How does an antibody grip a surface that mixes oily side chains with charged groups and exposed backbone? That is the problem posed by this site on a DUF4176 domain-containing protein from Pseudoscardovia radai, where helices, strands and loops meet. Every structure and binding effect here is a model's prediction, presumably reasonable but never measured.

Target sequence: MSSDEQIILPLGSIVHVKGGTEEQRLMIVARGSLTEVDGTTGYFDYAAVSCPEGLVDASQMLFFNREDVKDVVFVGFRDAREQFFAEHYDQVVSATPYPKLHVTREDSHE

Starting antibody Fv: VH: QVQLVQSGAEVKKPGASVKVSCKASGYTLLLYSTSWVRQAPGQGLEWMGVIFLNGKTKYAQKLQGRVTMTTDTSTSTAYMELRSLRSDDTAVYYCARGWFFAFDVWGQGTTVTVSS VL: DIQMTQSPSSLSASVGDRVTITCRASEDISIVLSWYQQKPGKAPKLLIYAAEVLQTGVPSRFSGSGSGTDFTLTISSLQPEDFATYYCQQARSPTTFGQGTKLEIK

Predicted complex (target, then binder):
Amino acid sequence: MSSDEQIILPLGSIVHVKGGTEEQRLMIVARGSLTEVDGTTGYFDYAAVSCPEGLVDASQMLFFNREDVKDVVFVGFRDAREQFFAEHYDQVVSATPYPKLHVTREDSHE
Amino acid sequence: QVQLVQSGAEVKKPGASVKVSCKASGYTLLLYSTSWVRQAPGQGLEWMGVIFLNGKTKYAQKLQGRVTMTTDTSTSTAYMELRSLRSDDTAVYYCARGWFFAFDVWGQGTTVTVSS
Amino acid sequence: DIQMTQSPSSLSASVGDRVTITCRASEDISIVLSWYQQKPGKAPKLLIYAAEVLQTGVPSRFSGSGSGTDFTLTISSLQPEDFATYYCQQARSPTTFGQGTKLEIK
């Protein structure tokens, strides 16, 4: 129930994701948003855009979770308001009736 | 200065359709869901439906088949169309930005009056 | 659908009073509950999300509490600008609002 793993990263953080290349740098631009995938309403921890391309259109946004992060290239800005959000994020998402959506990767057996 | 600015008041006859626009400024519609909420005169708030980040929609059951919600990202504008209008559709119609299971930014409202 | 019932329907109070408004859900919604303020002729304004978290820019005299089915909005020292109608909202699908509580001066 409790997670002592990753704290939700600030907006503007740049990451590599598992199954991606070193050249694919993703900037986090949204967190914990409700969406619908395959008829299921749920959430992802992160929505991100490619660096340096940015947000060109919705089809180029990538959705993934904290467990999908390979490593952190840059940690975004943290002030008191961001810290407060991060501290409450787990409480809210763990209590919501909406399921956490998950990324499916073909190379998960490697 | 994040805001939502809606189109002006409409007067319609029963059986007609209305399409209300909701222009976002200070943010991109691609990063947030947009809901529509209406309020009949002297009444409370009634959720109508939502358009999600990925363009999928979910509508209140009582409105299914009569409502369509869309976005135009090139103009940063969300739209709600309600067809086959009845007198009990007379209300103020709001668009609202969805954030973290709440509605954190609201449009100013669009009054739609349906009368013969 | 989850029914949200607010109490009281209306309330008269004086500037400086402590005011409490309650909201009850017909089934467990955990802490996924928001509060809104609406003044006549204006759109609703988000006050509190996740039952107790104050939205940015909302005065600290507002507070929220509760989990499960019973929730409370408290205004610790009423100000002239706080006279409005207050709504609770649950975020499970489909989203529903309480019927509102009108807070009047005097």

Numbering is sequential along each chain. Antibody residues are marked heavy or light, and unmarked residues belong to the target. Each round starts from the parent, the best design so far.

## Round 1: heavy L31F

Heavy L31, in CDR-H1, rests against V29 and L55. Does phenylalanine make predicted binding better or worse?

Worse, so the parent stays. The variant cannot be placed reliably on the target, which leaves no contacts to explain why.

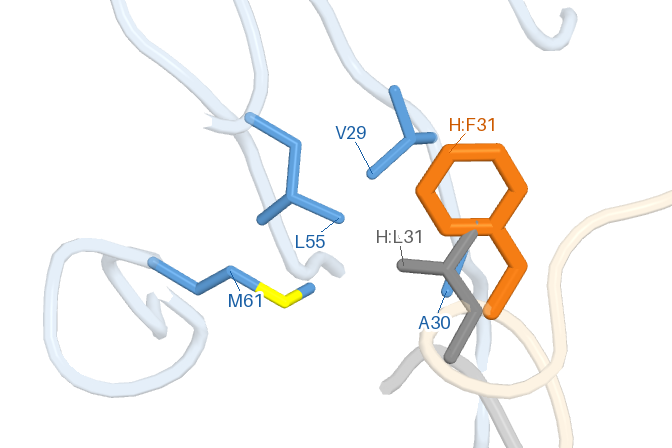
Heavy L31F near V29, A30, L55 and M61, with the old side chain gray, the new one orange and target residues blue. Throughout, dashed lines are the polar contacts of just the one model drawn; the description keeps to bonds found in a majority of the models.

## Round 2: light Y49F

Light Y49 is a framework residue with no consistent target contact. What affinity change is expected from removing its hydroxyl?

A decrease, and tyrosine stays. The modelled complex is too uncertain to suggest a cause.

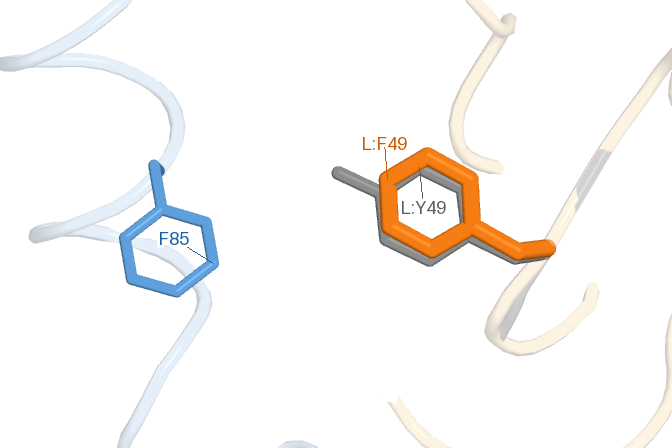
Light Y49F near F85, with the variant overlaid on the parent's pose.

## Round 3: light V32L/R92Y

Light V32 touches T96 and P97, and light R92 also meets P97. Is this pair likely to gain or lose affinity?

Likely to gain, and both carry forward. Light L32 contacts A95 and T96, while light Y92 keeps P97. Elsewhere, heavy T28 loses L55, and Y98 loses both its packing with heavy F101 and its hydrogen bond to the light A91 backbone. A longer aliphatic chain or a ring against proline may outweigh those losses.

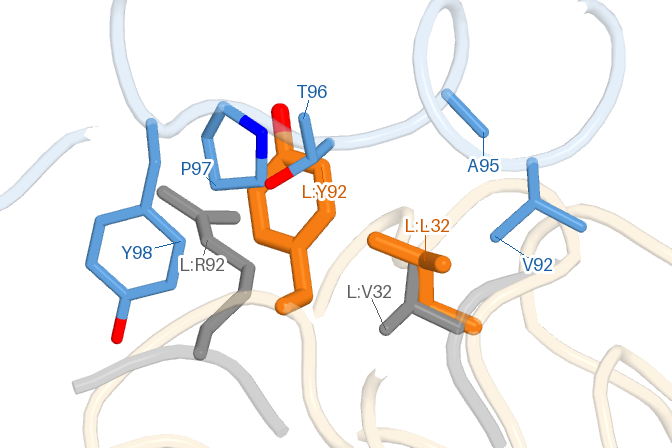
Light V32L/R92Y beside A95, T96, P97 and Y98.

## Round 4: light V53I

Light V53, in CDR-L2, leans on the helix residue F84. Does isoleucine make a stronger or weaker binder?

A stronger one, by prediction, and it is kept. Light I53 reaches H88 as well as F84, so the extra carbon probably improves the fit.

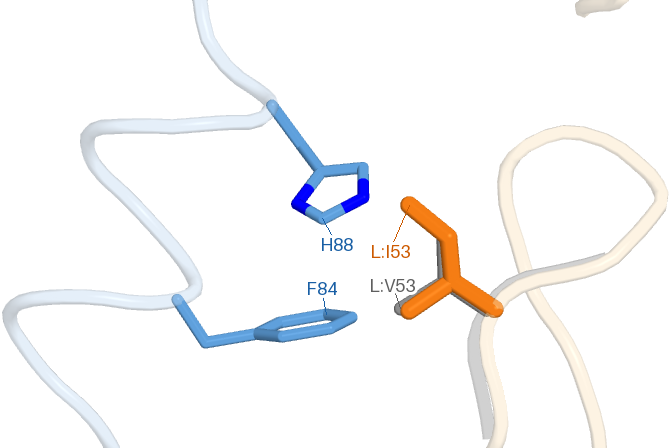
Light V53I beside F84 and H88.

## Round 5: heavy L31F/light S93G

Heavy L31 now contacts only V29, and light S93 grazes Y98. Should the pair bind better or worse than the parent?

Better, the model says, and both are kept. Heavy F31 nestles among V29, V49, L55 and M61, while light G93 still grazes Y98. The ring plausibly fills a hydrophobic patch. Yet it fared worse alone in round 1, so the gain may depend on the glycine or the earlier light-chain substitutions.

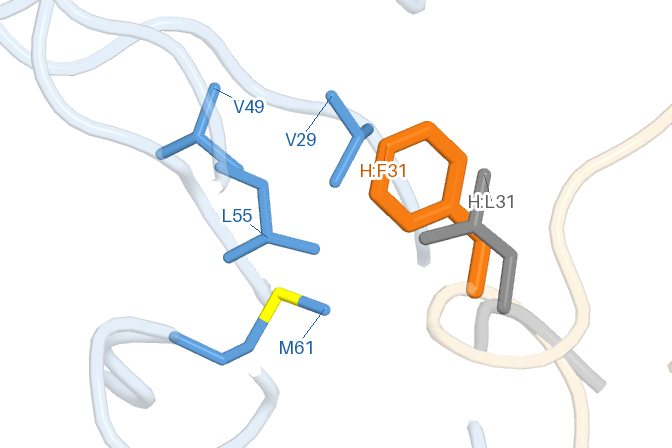
Heavy L31F among V29, V49, L55 and M61.

## Round 6: heavy L30F/light I31R

Heavy L30 lies against L55 and A58, and light I31 against Q91 and A95. Which way is affinity expected to move?

Down, so neither is kept. Heavy F30 finds no new partners, and light R31 keeps Q91 but loses A95. A charged side chain may be a poor cover for alanine's methyl group, though either substitution could be responsible.

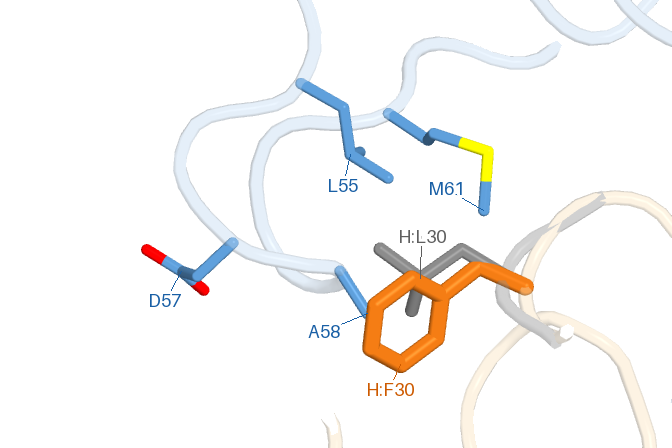
Heavy L30F near L55, D57, A58 and M61.

## Round 7: heavy S33N

Heavy S33, in CDR-H1, has no lasting hold on the target. Is asparagine likely to gain or lose affinity?

A gain is predicted, and it joins the parent. Heavy N33 hydrogen-bonds to the backbone of L34. Its amide apparently spans a gap that serine's shorter side chain cannot.

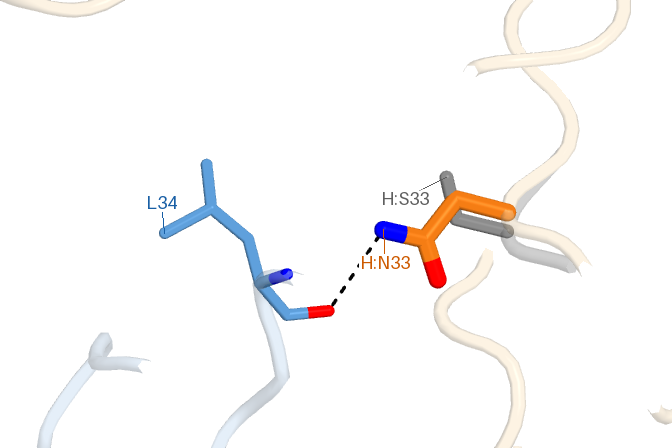
Heavy S33N beside L34.

## Round 8: heavy L30A/light T95P

Heavy L30 contacts L55 and A58, while light T95, in CDR-L3, has no regular target partner. Is the variant a stronger or weaker binder?

Stronger in the model, and it becomes the parent. Heavy A30 only brushes L55, A58 and M61, and light P95 stays unengaged. However, heavy F31 picks up V49 again and heavy L53 gains M61. Trimming the leucine may let its neighbors settle closer, though proline could also help by stiffening its loop.

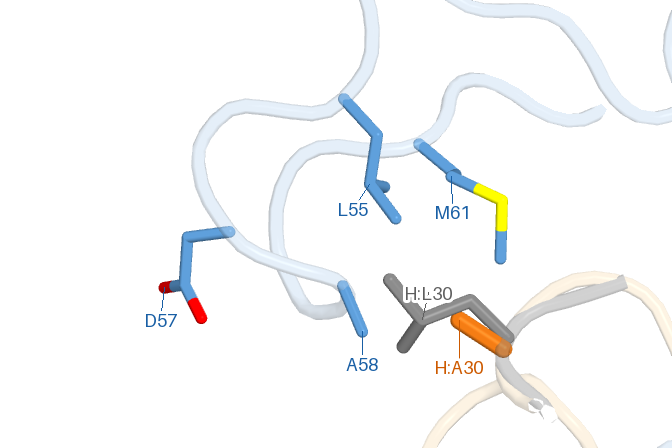
Heavy L30A near L55, D57, A58 and M61.

## Round 9: heavy L53F/light I31M

Heavy L53, in CDR-H2, meets S33, M61 and F63. Light I31 covers Q91, V92 and A95. Is predicted binding better or worse with both replaced?

Worse, and the parent stands. Heavy F53 trades M61 for T35. Light M31 keeps the same partners, but light S30 loses A95. Both replacements are hydrophobic, so shape is the likelier problem.

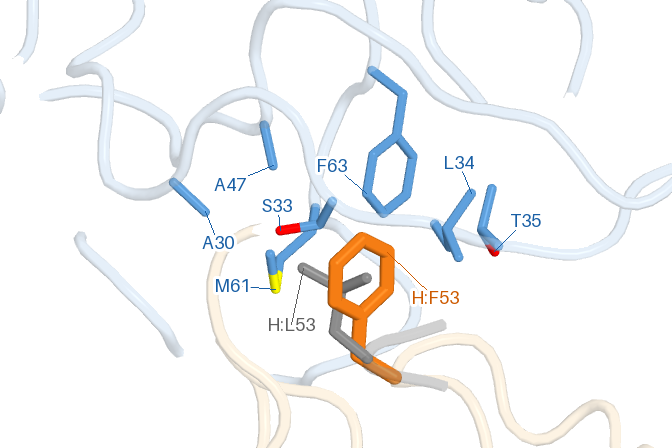
Heavy L53F near S33, T35, M61 and F63.

## Round 10: heavy F31L/N54I

Heavy F31 spans V29, V49, L55 and M61. Heavy N54 touches F63 and hydrogen-bonds to T35 and the E36 backbone. What is the expected affinity change?

A decrease, so both are dropped. Heavy L31 retains only V29 and M61, and heavy I54 keeps F63 but neither hydrogen bond. Either loss could explain the result, and a contact gained between heavy F52 and T41 does not appear to compensate.

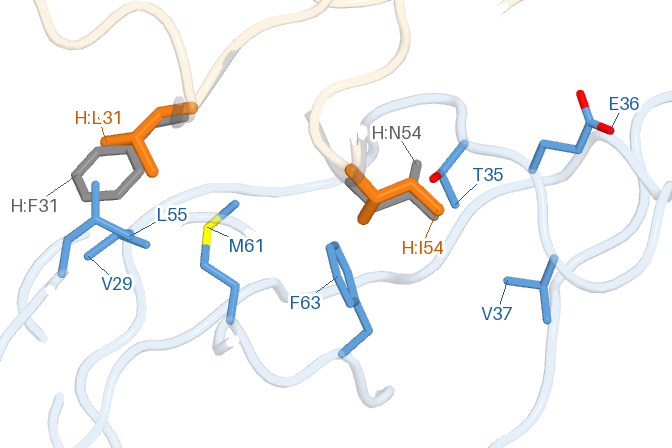
Heavy F31L/N54I near V29, T35, E36, L55, M61 and F63.

## Round 11: heavy F100E/light S30Y

Heavy F100, in CDR-H3, sits against the helical residues F85, Y89, V92 and V93. Light S30 touches A95. Is affinity likely to rise or fall?

Likely to fall, and the parent remains. Heavy E100 contacts just L34 and V92, and light Y30 skims A95. Heavy W99 gains Y89, V92 and a hydrogen bond to the R31 backbone, but heavy F101 loses V92 and T96. Putting a charge on this oily surface is probably costly, although the tyrosine may contribute.

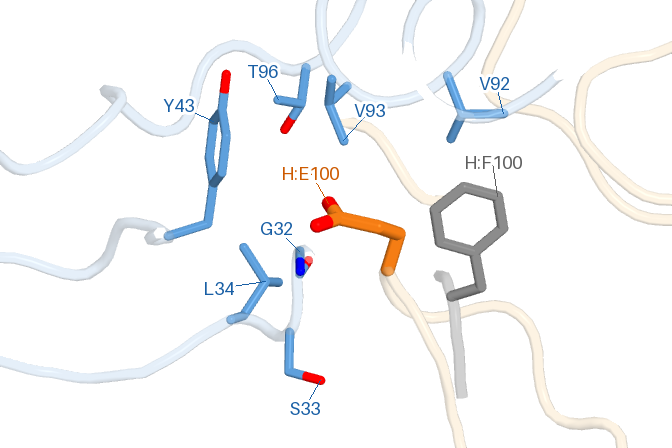
Heavy F100E near L34, V92, V93 and T96.

## Round 12: heavy T28V/F31G

Heavy T28 grazes L55, while heavy F31 covers V29, V49, L55 and M61. Does the model favor a stronger or weaker binder?

A weaker one, which is set aside. Heavy V28 still grazes L55, and heavy G31 hardly reaches the target's A30 and M61. Although heavy A30 now meets L55, removing the ring probably leaves the patch underfilled.

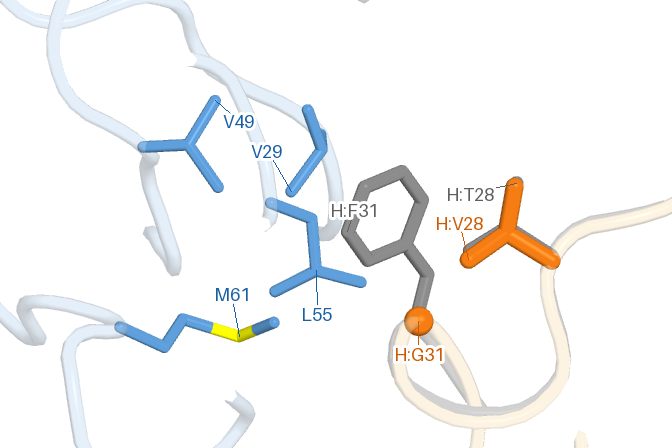
Heavy T28V/F31G near V29, V49, L55 and M61.

## Round 13: heavy F31Y/K58H

Heavy F31 occupies that same patch, and heavy K58 lightly touches T41 and Y98. Do these substitutions leave binding better or worse?

Neither: predicted binding is about equal, and the parent stays. Heavy Y31 holds V29, L55 and M61 without V49, and heavy H58 makes no stable contact. Keeping an aromatic ring seems to preserve most of the packing.

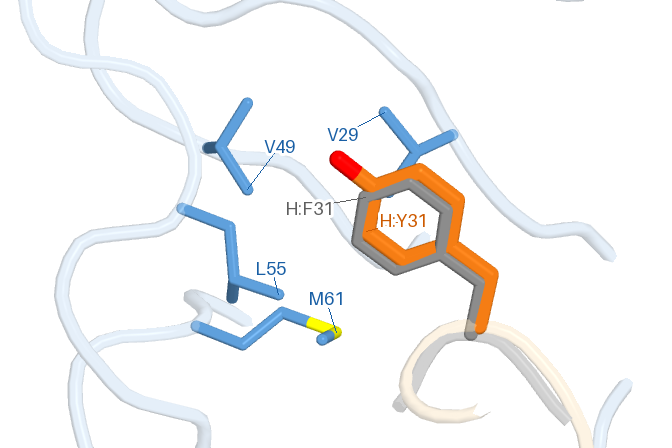
Heavy F31Y among V29, V49, L55 and M61.

## Round 14: light E52G/P94F

Light E52 just reaches Q91, as light P94 does Y98. How is affinity expected to change?

Hardly at all, so neither is adopted. Light G52 loses touch with the target, the light F94 backbone hydrogen-bonds to Y98, and heavy K58 forms a salt bridge with E36. These polar contacts may only repay the cost of displacing water.

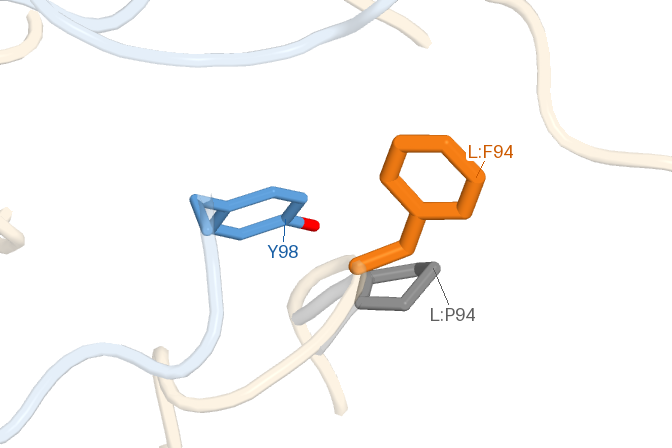
Light P94F beside Y98.

## Round 15: heavy G98V/light P95T

Neither heavy G98 nor light P95 contacts the target consistently. Is a gain or loss of affinity likely?

Affinity probably holds, and the parent is retained. Neither new residue engages the target. Restoring threonine without apparent cost hints that heavy L30A mattered more in round 8, though the valine could mask an effect.

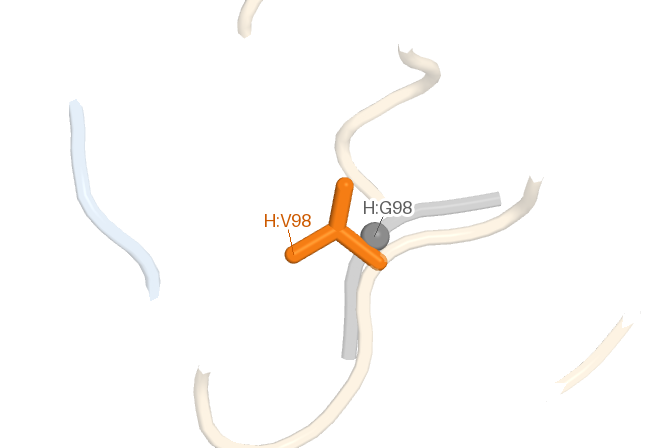
Heavy G98V, with no target residue close enough to draw.

## What this target wants

The best design emerges from round 8 and is predicted to bind far better than the start. It carries heavy L30A/L31F/S33N and light V32L/V53I/R92Y/S93G/T95P.

Final sequences: VH: QVQLVQSGAEVKKPGASVKVSCKASGYTLAFYNTSWVRQAPGQGLEWMGVIFLNGKTKYAQKLQGRVTMTTDTSTSTAYMELRSLRSDDTAVYYCARGWFFAFDVWGQGTTVTVSS VL: DIQMTQSPSSLSASVGDRVTITCRASEDISILLSWYQQKPGKAPKLLIYAAEILQTGVPSRFSGSGSGTDFTLTISSLQPEDFATYYCQQAYGPPTFGQGTKLEIK

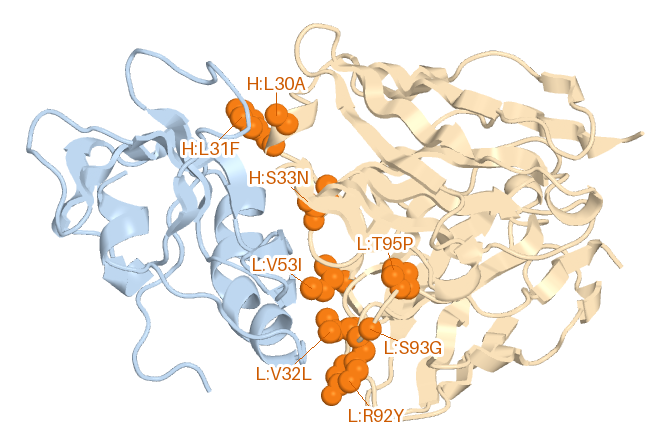
The final complex, with the target pale blue, the antibody pale orange and side chains that differ from the start as orange spheres.

The predictions favor aromatic rings on two hydrophobic patches: heavy F31 against V29, V49, L55 and M61, and heavy F100 against F85, Y89, V92 and V93, flanked by heavy W99 and F101. Tyrosine looks tolerable at heavy 31, though a ring's benefit there depends on the surrounding design.

Around these, the favored side chains are mostly aliphatic: heavy L53 on M61 and F63, light I31 and L32 around A95, and light I53 on F84. Light Y92 covers P97, and a small residue suffices at heavy 30. Asparagines at heavy 33 and 54 supply hydrogen bonds along L34 to E36.

The predictions lean against charge at heavy 100 or light 31, rings at heavy 30 or 53, shrinking heavy F31, and removing the heavy N54 amide, though all of these lessons come from paired substitutions. They also favor keeping light Y49, even without a visible contact to justify it.